Design review of an antibody Fv against a Fluviicoccus surface-adhesin protein E-like domain

The site on this target, a surface-adhesin protein E-like domain-containing protein from Fluviicoccus, posed a problem of mixed chemistry. Its strands and loops set acidic and small polar side chains beside exposed hydrophobic ones, so a binder had to cover nonpolar surface without stranding charges away from water. All structures and binding changes here were computed predictions, not measurements.

Target sequence: MRILPLALLAALPLLAHAETWSPAASRDGDTWTVDTDSIKSLTVAGKTVKQVSVRAKYKEITEDLGRQYNEVQTTDIYDCAGNTSATREEKQSLSGKPVHSRTTPDDQLEYIDIFPNTASADIAKVVCGK

Starting Fv: VH: EVQLVESGGGLIQPGGSLRLSCAASGFDVSYNYMSWVRQAPGKGLEWVSVIKNFGRTSYADSVKGRFTISRDNSKNTLYLQMSSLRAEDTAVYYCARNYRNSLAYWGQGTMVTVSS VL: DIQMTQSPFTLSASVGDRVTITCRASQSIGKYLNWYQQKPGKAPKLLIYAADELRSGVPSRFSGSESGTDFTLTISSLQPEDFATYYCQQYYNERFTFGQGTKVEIK

Numbering is sequential along each chain, and binder residues are marked VH or VL. Each step mutated the running best.

The first step was VH Asn98→Tyr in CDR-H3, where the asparagine rested against target Phe115. This variant was predicted to be a far stronger binder than the starting design and became the running best. The tyrosine kept that contact, reached target Ile112 and Asp113, and hydrogen-bonded to the latter, while several contacts shifted elsewhere. A large ring with a polar tip probably suited a loop that mixed hydrophobic and acidic side chains.

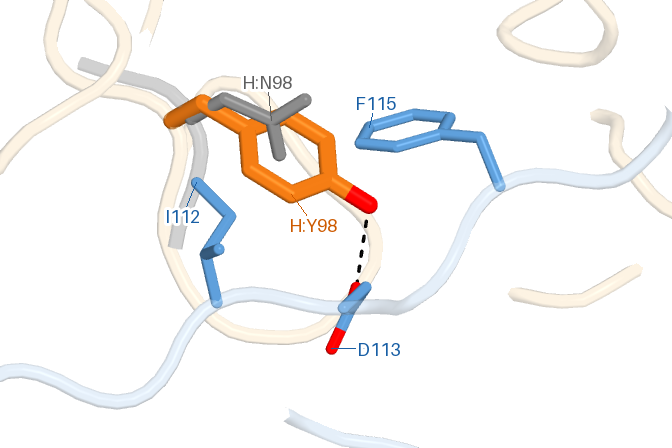
VH Asn98→Tyr, with the old side chain in gray, the new one in orange, and target Ile112, Asp113 and Phe115 in blue. Each close-up shows one of several predicted models, with close polar atoms joined by dashes; the text goes by what most predictions agree on, which may be fewer bonds.

The second step, VL Tyr91→Ile in CDR-L3, replaced a ring that also lay against target Phe115. The mutant was expected to bind less avidly than the running best and was dropped. Isoleucine only grazed the phenylalanine, and neighboring VL Tyr92 lost its hydrogen bond to target Asn117. The shorter, branched side chain apparently lacked the reach of the ring.

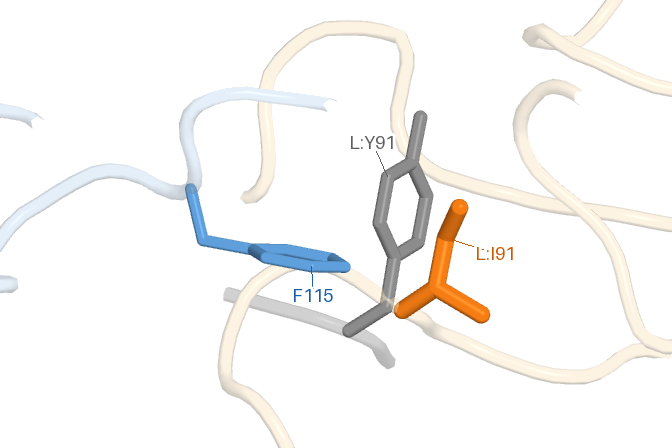
VL Tyr91→Ile beside target Phe115.

Next came VL Tyr92→Arg, at a tyrosine that touched target Pro116 and hydrogen-bonded to target Asn117. The mutation weakened modelled binding and was not kept. Arginine contacted target Asn117 and made a backbone hydrogen bond there, but the proline contact disappeared, as did a salt bridge from VH Arg97 to target Glu110. Aromatic rings sit well against proline, which may explain the preference.

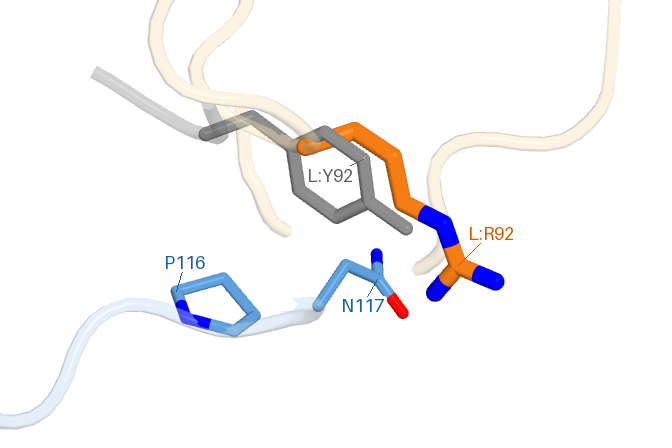
VL Tyr92→Arg with target Pro116 and Asn117.

The fourth step combined VH Tyr33→Arg + VH Phe54→Tyr. In CDR-H1, VH Tyr33 covered target Ile112 and Phe115. In CDR-H2, VH Phe54 lay across the strand residues Val72, Thr74, Thr87 and Glu90 of the target, its backbone bonded to target Tyr69. Predicted binding moved downward, and the pair was discarded. The arginine gained a salt bridge to target Glu110 but left target Phe115, while the new tyrosine lost target Val72 and Thr74. Either loss of packing could have been responsible.

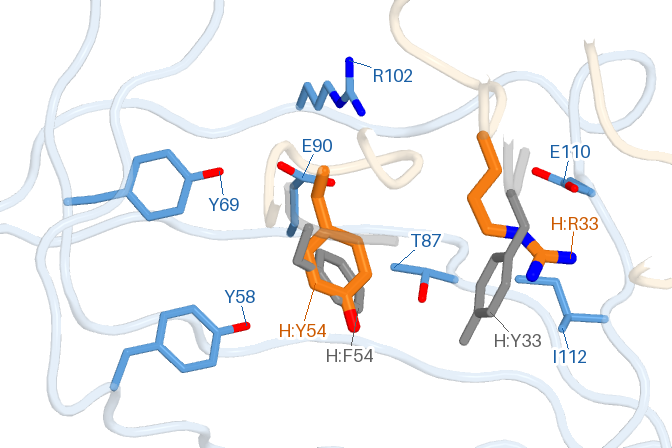
VH Tyr33→Arg + VH Phe54→Tyr among target residues including Tyr69, Thr87, Glu90, Glu110 and Ile112.

VH Ile51→Phe enlarged a CDR-H2 residue that only brushed target Asp64. Given this mutation, the variant was expected to fall short of the running best, so isoleucine stayed. The ring added no real contact, and VH Ser30 and VH Arg71 both came away from target Leu65. The extra bulk may have displaced nearby parts of the binder.

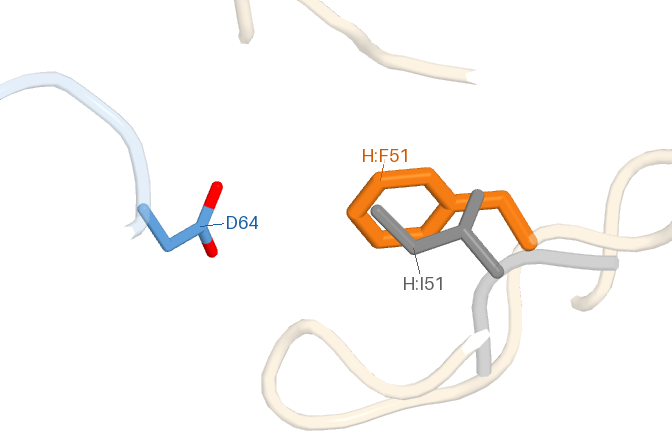
VH Ile51→Phe near target Asp64.

The sixth step was VH Tyr33→Asp + VH Arg100→Phe, replacing the ring over target Ile112 and Phe115 and a CDR-H3 arginine in marginal contact with target Asp113. In this binder, the pair sharply reduced predicted binding and was rejected. The complex could not be modelled with confidence, so no new contacts could be read. Putting a carboxylate against hydrophobic residues was a plausible cause, but the two mutations were not separated.

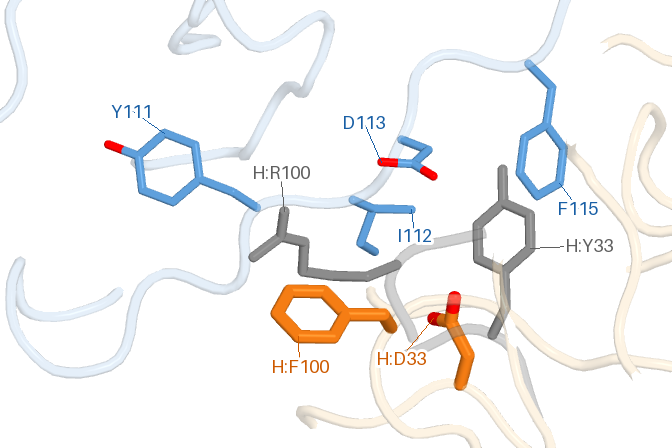
VH Tyr33→Asp + VH Arg100→Phe with target Tyr111, Ile112, Asp113 and Phe115.

VH Arg56→Val changed a CDR-H2 arginine that formed a salt bridge with target Asp30, leaned on target Tyr58 and hydrogen-bonded to target Thr62. The variant was computed to be a far weaker binder than the running best and was set aside. Valine found no lasting contact with the target. It presumably had neither the length to reach this patch nor the charge to complement it.

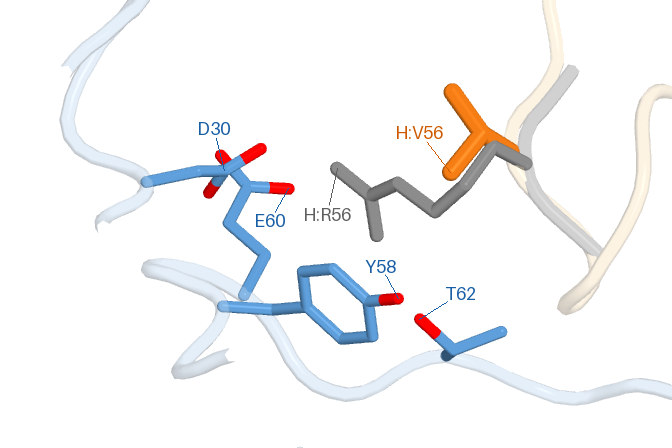
VH Arg56→Val with target Asp30, Tyr58, Glu60 and Thr62.

The eighth step made VH Asn53→Leu + VH Ser58→Asp, both in CDR-H2. The asparagine scarcely reached target Ile112, and the serine had no consistent partner on the target. The double mutant was expected to bind more avidly than the running best, and both mutations were carried forward. Leucine settled against target Ile112, whereas the aspartate stayed out of steady contact. Hydrophobic packing seemed the likelier explanation, although this step alone could not assign the credit.

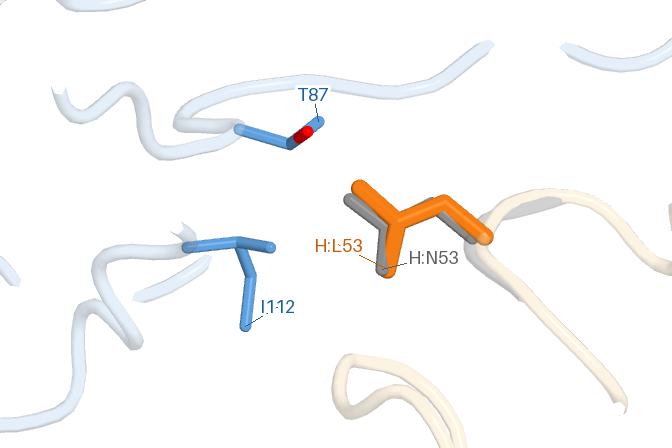
VH Asn53→Leu with target Thr87 and Ile112.

VH Phe54→Asp exchanged the ring lying across target Val72, Thr74, Thr87 and Glu90 for a short acid. The mutation greatly weakened predicted binding, and phenylalanine was retained. Aspartate kept the backbone bond to target Tyr69 and added a hydrogen bond to target Tyr58, but gave up all the packing on the strands. The new polar contact was evidently a poor trade for the surface that the ring had covered.

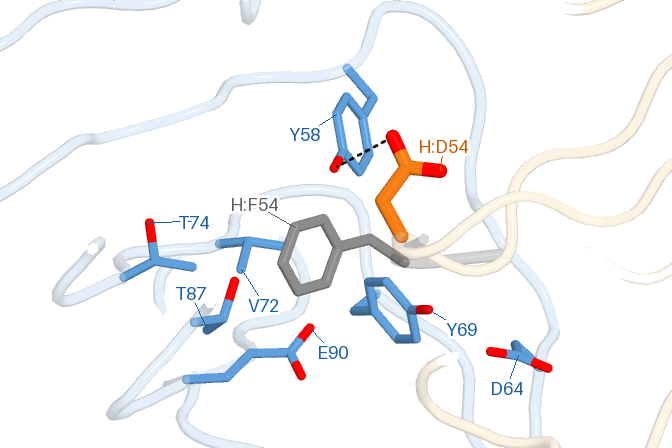
VH Phe54→Asp among target residues including Tyr58, Tyr69, Val72, Thr74, Thr87 and Glu90.

The tenth step, VH Asn101→Asp, altered a CDR-H3 residue whose backbone hydrogen-bonded to target Asp113. Predicted binding showed no clear movement either way, and the running best stood. The backbone bond survived, although the new carboxylate now sat close to that of target Asp113. A contact made through the main chain probably left the position tolerant of a similarly shaped side chain.

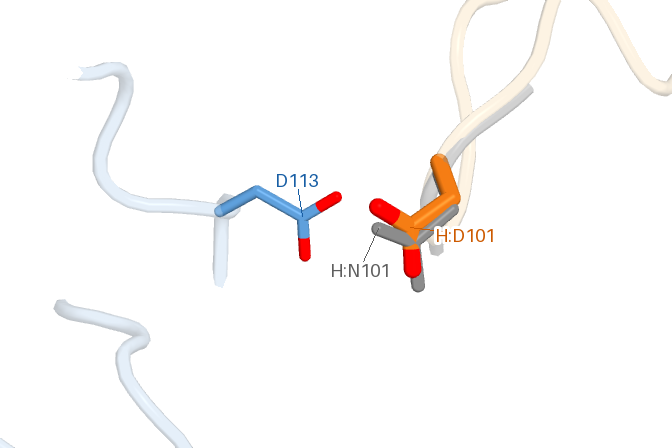
VH Asn101→Asp beside target Asp113.

VH Tyr98→Ile revisited the tyrosine from the first step, which at this point touched target Asp113 and Phe115 and hydrogen-bonded to the former. With isoleucine there, the variant was expected to fall short of the running best and was not adopted. Only the contact with target Phe115 remained, as with the original asparagine. This suggested that hydrophobicity alone was insufficient, and that the tyrosine's reach or its hydroxyl mattered.

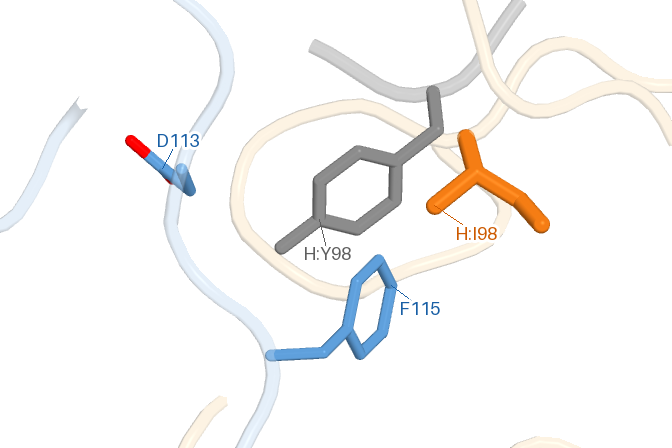
VH Tyr98→Ile with target Asp113 and Phe115.

The twelfth step was VH Gly55→Ser + VH Arg56→Ala. The glycine's backbone bonded to target Asp64, while the arginine engaged target Asp30 and Tyr58. Together the mutations greatly reduced modelled binding, and neither was kept. Serine hydrogen-bonded to target Asp64, but alanine held on to nothing, and framework VH Arg71 lost target Asp64 and Leu65. Removal of the arginine probably explained much of this, as it had with valine, though serine may have contributed.

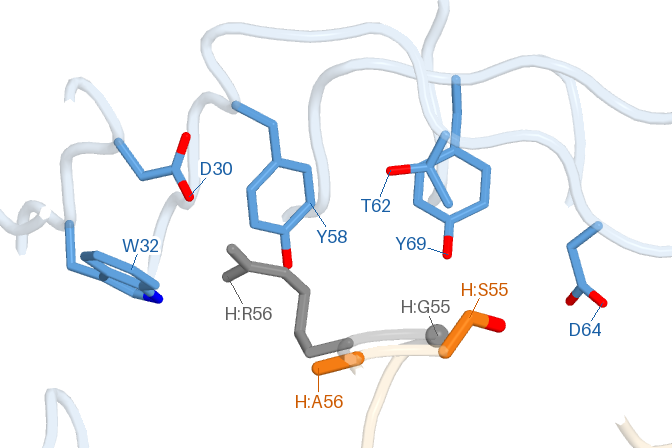
VH Gly55→Ser + VH Arg56→Ala among target residues including Asp30, Tyr58, Thr62 and Asp64.

VH Phe27→Tyr added a hydroxyl to a CDR-H1 ring that just skimmed target Glu110. The variant was predicted to be about the same as the running best in binding and was not taken forward. Tyrosine remained equally peripheral, so the hydroxyl seemingly had little to gain or disturb.

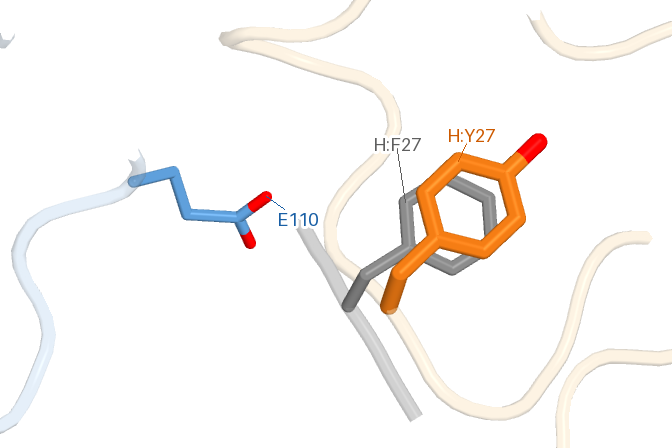
VH Phe27→Tyr near target Glu110.

The fourteenth step paired VH Asp28→Gly + VL Tyr91→Met. The CDR-H1 aspartate made a salt bridge with target Arg102 and a backbone hydrogen bond to target Glu110, and the tyrosine adjoined target Phe115. The mutant was expected to bind less avidly than the running best and was dropped. Methionine preserved the phenylalanine contact, but glycine made no stable contact, and VH Tyr31 lost its bond to target Glu90. The lost polar contacts may have been the cost, but so may the missing ring at VL position 91, where isoleucine had also fared worse.

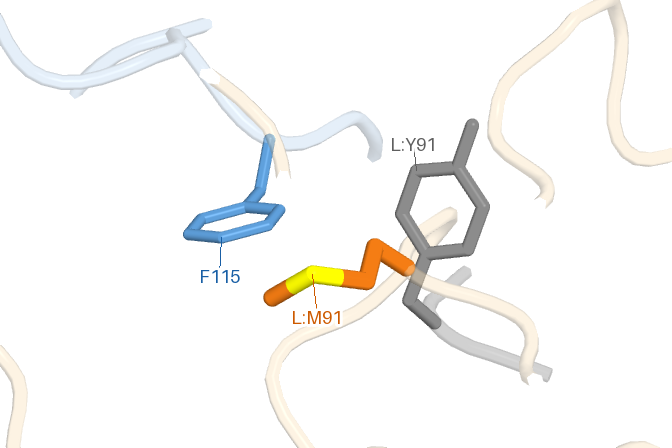
VL Tyr91→Met beside target Phe115.

VH Asn32→Tyr changed a CDR-H1 residue in only glancing contact with target Glu110 and Ile112. The mutation strengthened predicted binding and joined the running best. Tyrosine lay against both residues and hydrogen-bonded to the glutamate. Polar contacts rearranged elsewhere: VH Tyr31 traded its bond to target Glu90 for one to target Thr104, VH Asn101 bonded to the backbone of target Ile114, and VH Arg97 lost its salt bridge to target Glu110. A phenol again appeared to suit an acid lying next to a hydrophobic side chain.

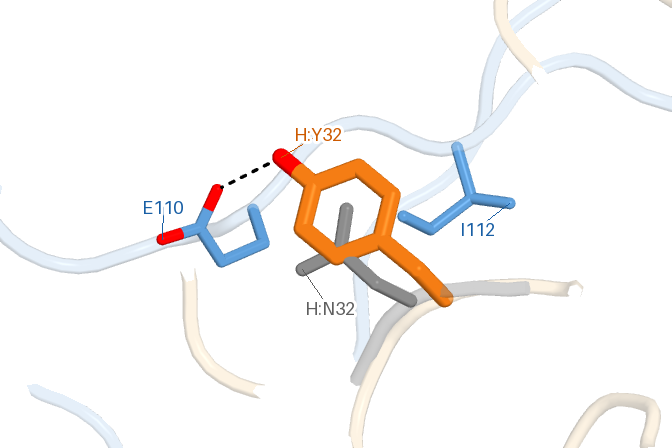
VH Asn32→Tyr with target Glu110 and Ile112.

VH Leu53→Asn restored the original residue where leucine rested on target Ile112, leaving VH Asp58 in place. The direction of predicted binding was downward, so leucine stayed. Asparagine also contacted target Ile112 here, so contacts alone did not explain the difference, but a nonpolar side chain was probably the better partner for isoleucine. The reversal showed that leucine contributed in its own right.

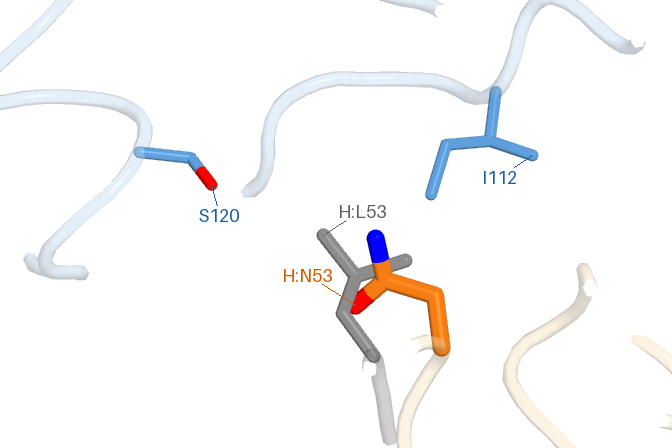
VH Leu53→Asn with target Ile112 and Ser120.

VH Phe54→Ser put a small, neutral residue in place of the ring spanning target Val72, Thr74, Thr87 and Glu90. Given serine, the variant was expected to fall far short of the running best and was rejected. The backbone bond to target Tyr69 persisted, but the strand packing vanished, and VH Tyr33 lost target Ile112. Since serine and aspartate both cost heavily, loss of the ring was a likelier common cause than charge.

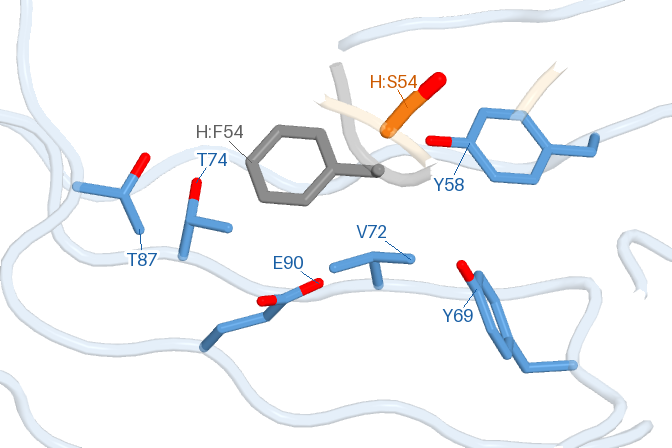
VH Phe54→Ser with target Tyr58, Tyr69, Val72, Thr74, Thr87 and Glu90.

The best design overall was the one reached at the fifteenth step, carrying VH Asn32→Tyr + VH Asn53→Leu + VH Ser58→Asp + VH Asn98→Tyr, with VL unchanged. It was predicted to bind far better than the starting Fv, and its interface was modelled with confidence.

Final Fv: VH: EVQLVESGGGLIQPGGSLRLSCAASGFDVSYYYMSWVRQAPGKGLEWVSVIKLFGRTDYADSVKGRFTISRDNSKNTLYLQMSSLRAEDTAVYYCARYYRNSLAYWGQGTMVTVSS VL: DIQMTQSPFTLSASVGDRVTITCRASQSIGKYLNWYQQKPGKAPKLLIYAADELRSGVPSRFSGSESGTDFTLTISSLQPEDFATYYCQQYYNERFTFGQGTKVEIK

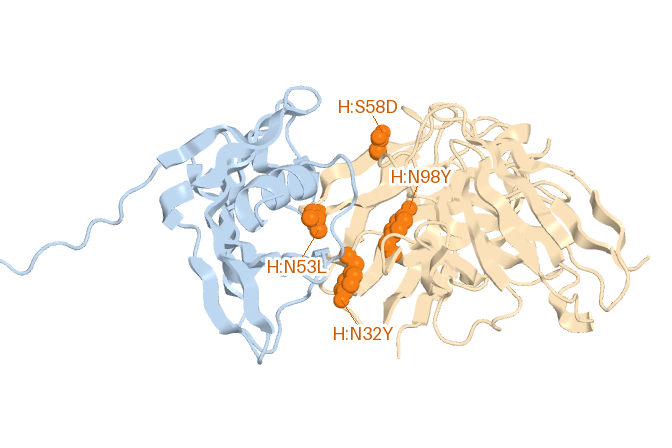
The whole final complex, with the target in pale blue, the binder in pale orange, and side chains that differ from the start as orange spheres.

The predictions favored fuller coverage of the target loop from Glu110 to Asn117. Tyrosine was preferred at VH positions 32 and 98, where it could pack and offer a hydroxyl to a nearby acid, although the bond from VH Tyr98 to target Asp113 did not persist in the final model. Leucine was preferred at VH position 53, against target Ile112. VL Tyr91 and VL Tyr92 were best left aromatic, and VH Tyr33 probably was too, though it was only ever changed alongside another residue. The same caveat applied to VH Asp28, VH Gly55 and VH Asp58.

Elsewhere the predictions favored two CDR-H2 anchors: the nonpolar ring of VH Phe54 on the target's strands, and the long, positive VH Arg56 reaching target Asp30 and Tyr58. Conservative mutations at VH positions 27 and 101 made little difference. The changes to avoid, on this modelled evidence, were shortening either anchor, putting a bulky ring at VH position 51, and giving up aromatic packing for a charged side chain, even one that found a new salt bridge or hydrogen bond.